# Substitutions at an antibody Fv interface with gacHH

The target is Rho GTPase-activating protein gacHH from Dictyostelium discoideum.

Target sequence: SNKESLPFRRDVIEKVINHLRENSLDTEGIFRLSGNMESVRGIVKSFAHGEPNLSFEVHNISNALKHYLRSLDPPLIPYEFFLMLLDARKNEDAETIRNIFWKIPSDNRVVLTLLVDLMVKISENSNVNKMNSKNLSIVFGPTILKPRTPTLDRMALMTETQLQCGIIQTFIEDFHYIF

Starting Fv, with each chain numbered sequentially: VH: EVQLVESGGDLVQPGGSLRLSCAASGFTFSTYWMHWVRQAPGKGLEWVSLISDDSSYIYYADSVKDRFTISRDNAKKSLYLQMTSLRAEDTAVYYCAKEKWDAFDIWGQGTLVTVSS VL: EIVMTQSPATLSVSPGERATLSCRASQSVRDLLHWYQQKPGQAPRRLIYYASTRATGIPARFSGSGSGTEFTLTISSLQSEDFAIYYCQQWYDWPPTFGGGTKVEIK

In silico complex, binder last:
Amino acid sequence: SNKESLPFRRDVIEKVINHLRENSLDTEGIFRLSGNMESVRGIVKSFAHGEPNLSFEVHNISNALKHYLRSLDPPLIPYEFFLMLLDARKNEDAETIRNIFWKIPSDNRVVLTLLVDLMVKISENSNVNKMNSKNLSIVFGPTILKPRTPTLDRMALMTETQLQCGIIQTFIEDFHYIF
Amino acid sequence: EVQLVESGGDLVQPGGSLRLSCAASGFTFSTYWMHWVRQAPGKGLEWVSLISDDSSYIYYADSVKDRFTISRDNAKKSLYLQMTSLRAEDTAVYYCAKEKWDAFDIWGQGTLVTVSS
Amino acid sequence: EIVMTQSPATLSVSPGERATLSCRASQSVRDLLHWYQQKPGQAPRRLIYYASTRATGIPARFSGSGSGTEFTLTISSLQSEDFAIYYCQQWYDWPPTFGGGTKVEIK
């Protein structure tokens, strides 16, 4: 059925990211290609229970991580940081983005650092895996950064989406400055 | 064989609406990101819109983003473009395109949209 | 957005001769630059992707080179079926953009 809000489990996310770091850097289309939805749902359930089952093909694991992160409430980047980050991105202000990142709660910062580091490693191997910072920003922007109340204004939604992607792209491209 | 077939192009007046369809066959439609690309008569190619495989990522060119809506039906292997508030500058052949790694590897034959008084 | 500039706009070439087409990006697109061929009344056809990789079924006389901001498509011995318009395209960054095209025609 449809999703429910899932608990934030730092230890599970760390295990999943470490697994992907070891097994996905050469995988074409990682995080972009779809998995088998039945398998993905089962894997997400195992994440939510605190016992991640990683005995699946790597695309199913990567899709499960995305779906798990998308199902967090509050999201990985808590709601109160959404507008501040978008404004900082709009002004092309990487220093302010860095300052905002360091105000995020410490468990969330650790997970975000591991996740973006994985994205950096994937993007450095994009000749093989086809996933550069732009592709990764598209698939992760709305996954980990979202408003508490989504706008109904289509023009505003498109602007927000572009800024969300831009923030993730900044995280990847300026990783060493921000993290 | 791998095919994309567009339909629904027509002559319409400015301010009018039109719905384009694209039927896919010969590949697993539900796993690919799909795009619309257009070409004004005698002019170059212009990207219009994309939709991801599960419809979770949808983007538009600035010139159309308040007037066009892209959608897909994976069960029917079909891509759609709903166009409203049409202008003379929207006159073009509209192509349905399958993306593979930031490039368009399969194109349909195109369908002509003419917006004229 | 990244502006793609193609030159020349029209290239007149005799059959059997070499054609060299240029594409310049307004900022680096690394190697995420693709080439298409379009014959009159037809849809575009992908020739080259990632700057230099020929698509399946594309003859060896087509080659691409370059990286960053400067790219070249070369047709080493032009055949009668190669008279067409050629477009470059990037999607290194949002949004995908095409060059204005180079028409290759019989001299």
């Amino acid at each position: 059925s449809n999703k429910e809000s899932l608990p934030f489990r730092r230890d599970v996310i760390e295990k999943v990211i470490n697994h992907l770091r070891e097994n996905s850097l050469d995988t074409e289309g990682i995080f972009r290609l779809s998995g088998n939805m039945e398998s993905v749902r089962g894997i997400v359930k195992s994440f939510a229970h605190g016992e991640p089952n990683l005995s699946f093909e790597v695309h199913n694991i990567s899709n499960a991580l995305k779906h798990y992160l998308r199902s967090l409430d509050p999201p990985l980047i808590p709601y109160e940081f959404f507008l501040m980050l978008l404004d900082a991105r709009k002004n092309e202000d990487a220093e302010t983005i860095r300052n905002i990142f360091w105000k995020i709660p410490s468990d969330n910062r650790v997970v975000l650092t591991l996740l973006v580091d994985l994205m950096v490693k994937i993007s450095e191997n994009s000749n093989v895996n086809k996933m550069n910072s732009k592709n990764l920003s598209i698939v992760f922007g709305p996954t980990i950064l979202k408003p508490r109340t989504p706008t109904l204004d289509r023009m505003a939604l498109m602007t927000e989406t572009q800024l969300q992607c831009g923030i993730i792209q900044t995280f990847i491209e300026d990783f060493h400055y921000i993290f | 064989e791998v095919q994309l077939v567009e339909s629904g192009g027509d002559l319409v007046q400015p301010g009018g609406s039109l719905r384009l369809s694209c039927a896919a066959s010969g590949f697993t439609f539900s796993t690919y990101w799909m795009h619309w690309v257009r070409q004004a008569p005698g002019k170059g190619l212009e990207w219009v819109s994309l939709i991801s495989d599960d419809s979770s990522y949808i983007y538009y060119a600035d010139s159309v983003k308040d007037r066009f809506t892209i959608s897909r039906d994976n069960a029917k292997k079909s891509l759609y473009l709903q166009m409203t508030s049409l202008r003379a500058e929207d006159t073009a052949v509209y192509y349905c395109a399958k993306e593979k790694w930031d490039a368009f590897d399969i194109w349909g034959q195109g369908t002509l949209v003419t917006v004229s008084s | 957005e990244i502006v793609m500039t193609q030159s020349p706009a029209t290239l007149s070439v005799s059959p059997g001769e070499r054609a060299t087409l240029s594409c310049r990006a307004s900022q680096s697109v690394r190697d995420l630059l693709h080439w298409y061929q379009q014959k009159p009344g037809q849809a575009p056809r992908r020739l080259i992707y990632y700057a230099s990789t020929r698509a399946t079924g594309i003859p060896a006389r087509f080659s691409g080179s370059g990286s960053g901001t400067e790219f070249t498509l070369t047709i080493s011995s032009l055949q009668s079926e190669d008279f067409a318009i050629y477009y470059c395209q990037q999607w290194y960054d949002w949004p995908p953009t095409f060059g204005g095209g180079t028409k290759v025609e019989i001299k």

All structures and binding outcomes described here are computational predictions, not measurements.

## CDR-H2 near target Ile138

In round 1, heavy-chain L50Y is computed to be about neutral. The original leucine, in CDR-H2, has no stable contact with the target, and the larger tyrosine only grazes target Ile138. Light-chain Trp94 gains packing against target Lys134, Cys165 and Gln169, while heavy-chain Trp33 and Lys65 lose contact with target Val139 and Met158, respectively. These shifts may offset one another. The starting Fv remains the template, the design that each new variant is built on and compared with.

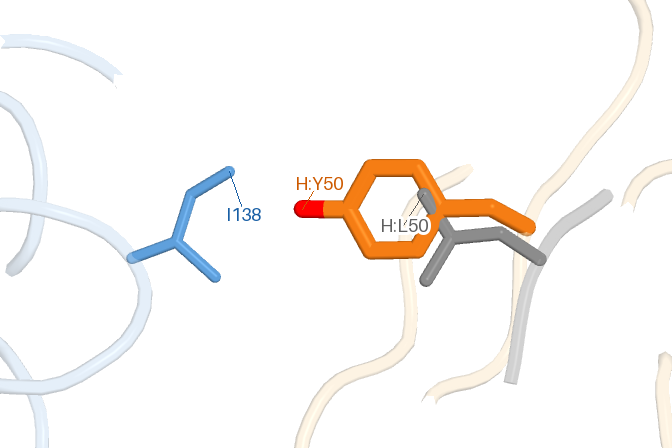
Heavy-chain L50Y beside target Ile138, with the old side chain in gray, the new one in orange and the target in blue. In every panel, a dashed line is a polar contact in that particular model; the text counts only contacts that most of the models share.

Round 2 tests heavy-chain L50S, which is computed to be strongly unfavorable. The variant has no reliable binding pose, so its contacts cannot explain the result. The leucine may support the surrounding loops in a way that a small, polar serine cannot. The template is unchanged.

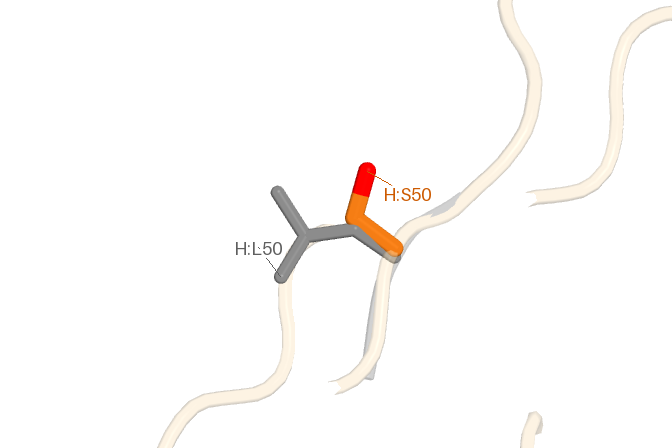
Heavy-chain L50S, with the previous Fv overlaid on the new pose and no target residue near enough to draw.

Heavy-chain L50F, in round 3, is computed to be favorable. Phenylalanine packs against target Ile138, giving this position a hydrophobic contact that leucine lacks. Heavy-chain Trp33 gains contact with target Asn135 and light-chain Trp94 with target Lys134, although hydrogen bonds to target Ser34 and Glu28 are lost. Because tyrosine offers the same ring without the benefit, its hydroxyl may be awkward to accommodate here. L50F enters the template.

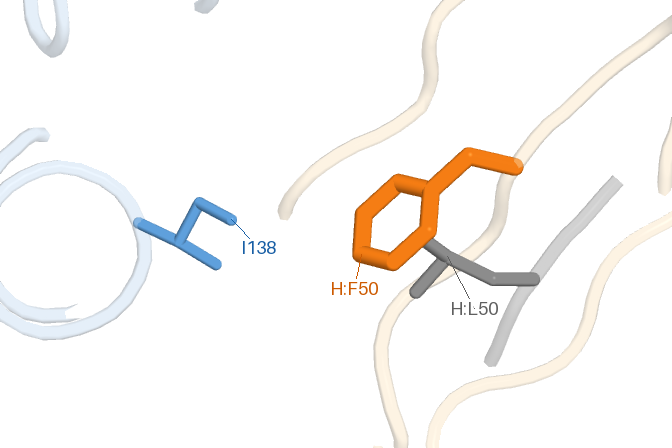
Heavy-chain L50F beside target Ile138.

## CDR-H1 and CDR-H3 at target Arg32 and Lys134

Round 4 combines heavy-chain W33Y+E99P and is computed to be strongly unfavorable. In the template, Trp33 of CDR-H1 lies against target Arg32, Asn135 and Ile138, and Glu99 of CDR-H3 forms a salt bridge with target Arg32. The variant cannot be placed on the target with confidence. Tyrosine offers less surface, while proline removes a charge and restricts the backbone, but this round cannot separate their effects. Neither is kept.

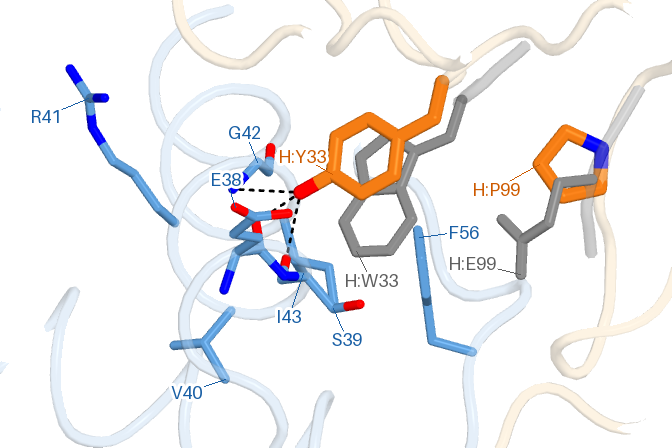
Heavy-chain W33Y+E99P, with the previous Fv overlaid on the new pose and target Glu38 through Ile43 and Phe56 drawn.

In round 5, heavy-chain D102S is computed to be strongly unfavorable. This CDR-H3 aspartate forms a salt bridge with target Lys134 and a hydrogen bond with target Asn135. With serine, no dependable pose emerges. Serine can form hydrogen bonds, but it is shorter and uncharged, so it probably cannot replace the pairing with lysine. The aspartate stays.

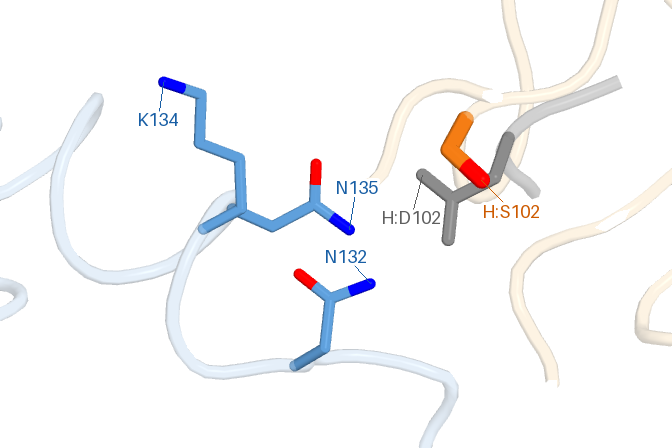
Heavy-chain D102S with target Asn132, Lys134 and Asn135.

Heavy-chain D102Q follows in round 6 and is also computed to be strongly unfavorable. The pose is again uncertain. Glutamine has more reach than serine and an amide for hydrogen bonding, yet it too is neutral. Together, the two variants suggest that target Lys134 and Asn135 are best served by a negative charge, perhaps at the particular length of aspartate. The template is retained.

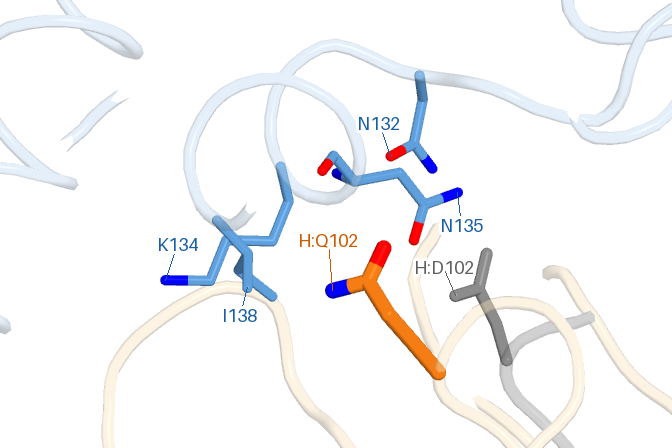
Heavy-chain D102Q with target Asn132, Lys134, Asn135 and Ile138.

The round 7 pair, heavy-chain T31H+E99S, is computed to be strongly unfavorable. In the template, Thr31 of CDR-H1 only brushes target Ser34, whereas heavy-chain Glu99 pairs with target Arg32. The variant yields no trustworthy pose. Loss of the salt bridge is a plausible cause, but an effect of the bulkier histidine cannot be excluded. Both substitutions are set aside.

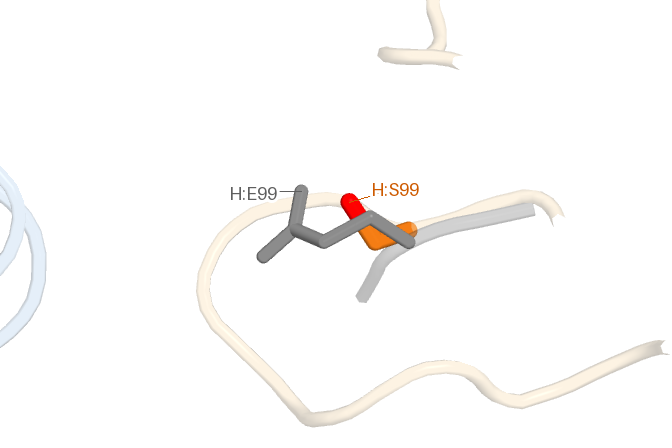
Heavy-chain E99S, with the previous Fv overlaid on the new pose and no target residue near enough to draw.

## Aromatic side chains of CDR-H2, CDR-L3 and CDR-H3

Round 8 introduces heavy-chain Y59S, which is computed to be favorable. In the current template this CDR-H2 tyrosine rests against target Gln162, which serine scarcely reaches. Its neighbors engage that glutamine instead: heavy-chain Tyr57 packs against it, and the backbone of heavy-chain Ile58 forms a hydrogen bond with it. The smaller side chain may let the loop settle against the target helix, outweighing a lost hydrogen bond between heavy-chain Thr69 and target Arg154. Y59S joins L50F in the template.

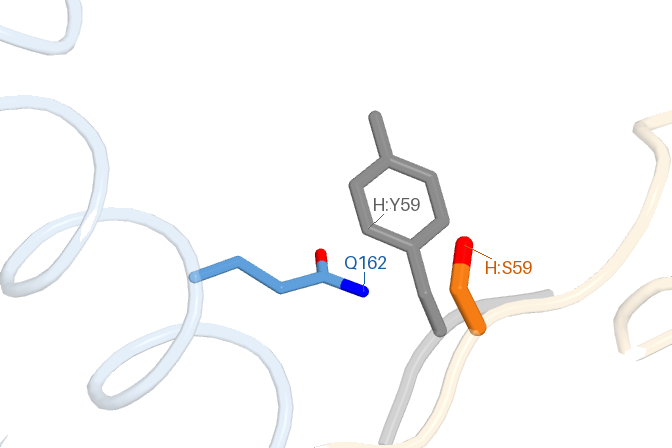
Heavy-chain Y59S beside target Gln162.

Light-chain W91E, in round 9, is computed to be strongly unfavorable. This CDR-L3 tryptophan packs against target Lys134 and Ile138, and its backbone forms a hydrogen bond with the same lysine. Glutamate keeps the hydrogen bond and adds a salt bridge to target Lys134, but gives up the packing. The new charge pair apparently cannot replace a broad nonpolar surface, perhaps because heavy-chain Asp102 already supplies a countercharge. The tryptophan stays.

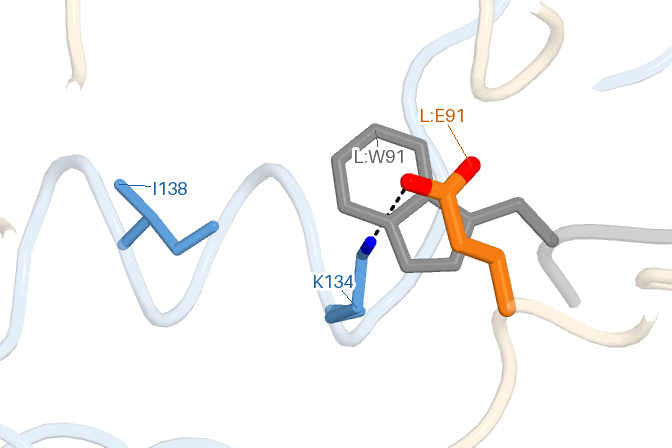
Light-chain W91E with target Lys134 and Ile138.

In round 10, heavy-chain W101N is computed to be strongly unfavorable. The CDR-H3 tryptophan spreads across target loop residues Glu28, Gly29, Arg32, Leu33 and Lys130, while asparagine makes only a hydrogen bond to target Glu28. A salt bridge appears elsewhere, between heavy-chain Asp54 and target Arg70, without rescuing the variant. As in the preceding round, added polar contacts seem a poor exchange for the coverage of an indole ring. The substitution is not carried forward.

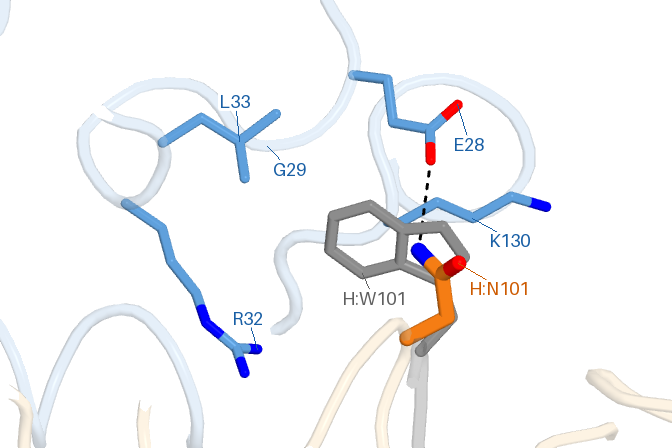
Heavy-chain W101N with target Glu28, Gly29, Arg32, Leu33 and Lys130.

## CDR-L1 near target Asn132

Round 11 tests light-chain L32S, and the substitution is computed to be favorable. Leucine and serine both make only marginal contact with target Asn132, so the differences lie elsewhere. Heavy-chain Asp102 gains a hydrogen bond to that asparagine, and light-chain Arg30 gains hydrogen bonds to the backbone of target Ser123 and Glu124. Removing the branched leucine may give these polar groups room to approach. L32S is added to the template.

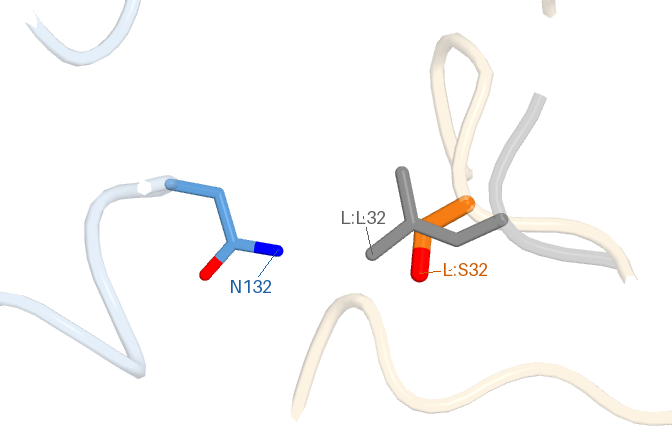
Light-chain L32S beside target Asn132.

## The heavy-chain face at target Arg32 and Ile138

Heavy-chain E99Q, in round 12, is computed to be strongly unfavorable. Glutamine closely matches glutamate in size and shape but cannot form the salt bridge with target Arg32, and the variant has no well-defined pose. Unlike rounds 4 and 7, this round changes position 99 alone. It points to the negative charge as the important feature, which is consistent with both paired variants. The glutamate is retained.

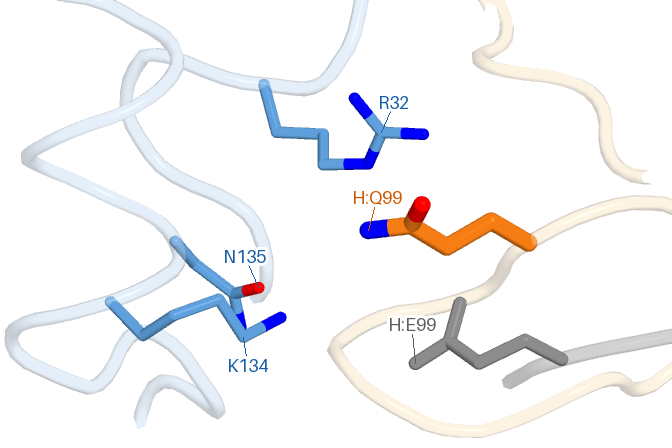
Heavy-chain E99Q with target Arg32, Lys134 and Asn135.

In round 13, heavy-chain W33Y on its own is computed to be unfavorable. Tryptophan contacts target Arg32, Ile138 and Val139 in this template, and tyrosine keeps the arginine and isoleucine but loses the valine. The hydrogen bond from heavy-chain Asp102 to target Asn132 also disappears, although the backbone of light-chain Tyr92 gains one there. The smaller ring probably spans this surface less fully. The penalty is milder than in round 4, suggesting that E99P contributes to that result, though the templates differ. The tryptophan stays.

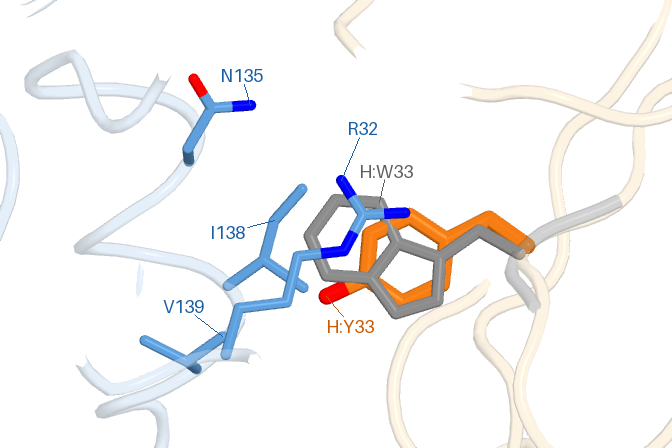
Heavy-chain W33Y with target Arg32, Asn135, Ile138 and Val139.

Round 14 introduces heavy-chain Y57T, which is computed to be unfavorable. The CDR-H2 tyrosine lies against target Ile138, Gln162 and Cys165, whereas threonine reaches only the isoleucine. Heavy-chain Phe50 regains packing against target Ile138, but the backbone hydrogen bond from heavy-chain Ile58 to target Gln162 is lost. The ring appears to bridge helical surfaces that a short side chain cannot span. The template is unchanged.

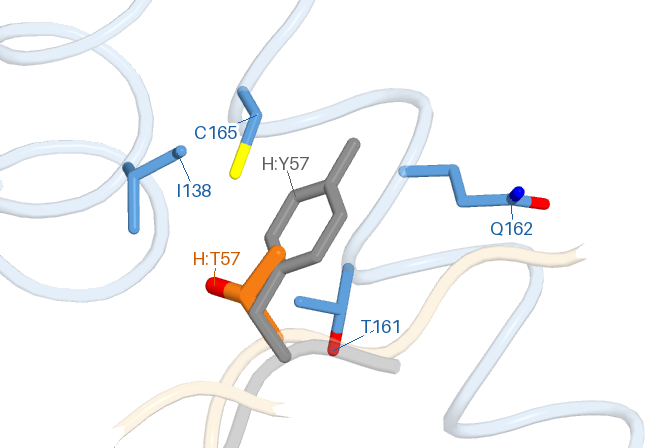
Heavy-chain Y57T with target Ile138, Thr161, Gln162 and Cys165.

## The interface as a whole

The highest-ranked design is the round 11 variant, carrying heavy-chain L50F+Y59S and light-chain L32S. Its binding is computed to be far more favorable than that of the starting Fv, and its interface is predicted with confidence.

Final Fv: VH: EVQLVESGGDLVQPGGSLRLSCAASGFTFSTYWMHWVRQAPGKGLEWVSFISDDSSYISYADSVKDRFTISRDNAKKSLYLQMTSLRAEDTAVYYCAKEKWDAFDIWGQGTLVTVSS VL: EIVMTQSPATLSVSPGERATLSCRASQSVRDSLHWYQQKPGQAPRRLIYYASTRATGIPARFSGSGSGTEFTLTISSLQSEDFAIYYCQQWYDWPPTFGGGTKVEIK

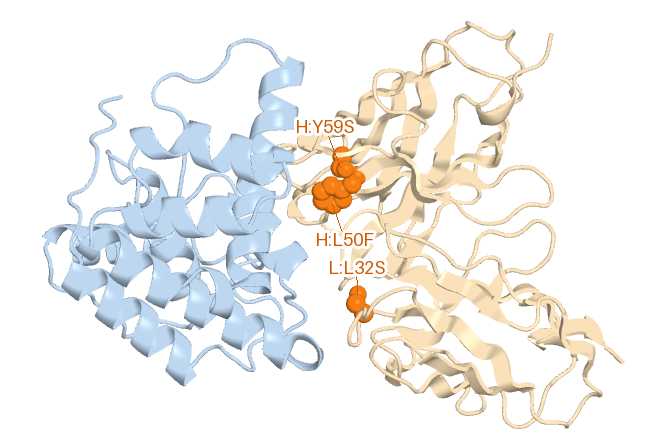
The final complex, with the target in pale blue, the Fv in pale orange and the side chains that differ from the start as orange spheres.

The predictions favor a binder that meets the target's basic residues with well-placed acids: heavy-chain Glu99 for target Arg32, and heavy-chain Asp102 for target Lys134 and the nearby Asn132 and Asn135. They also favor broad aromatic surfaces. Heavy-chain Trp101 covers the target loops around Leu33 and Lys130, while heavy-chain Trp33 and Tyr57 and light-chain Trp91 gather around target Ile138. At heavy-chain position 50, phenylalanine is the best of the residues tried, although its direct contact with that isoleucine does not persist in every model.

Serine is favored over the bulkier originals at heavy-chain position 59 and light-chain position 32, where it seems to let nearby residues form hydrogen bonds with the target. The predictions argue against the same reduction at heavy-chain position 50, against neutralizing heavy-chain Glu99 or Asp102, and against shrinking the central aromatic side chains, even in exchange for a new hydrogen bond or salt bridge.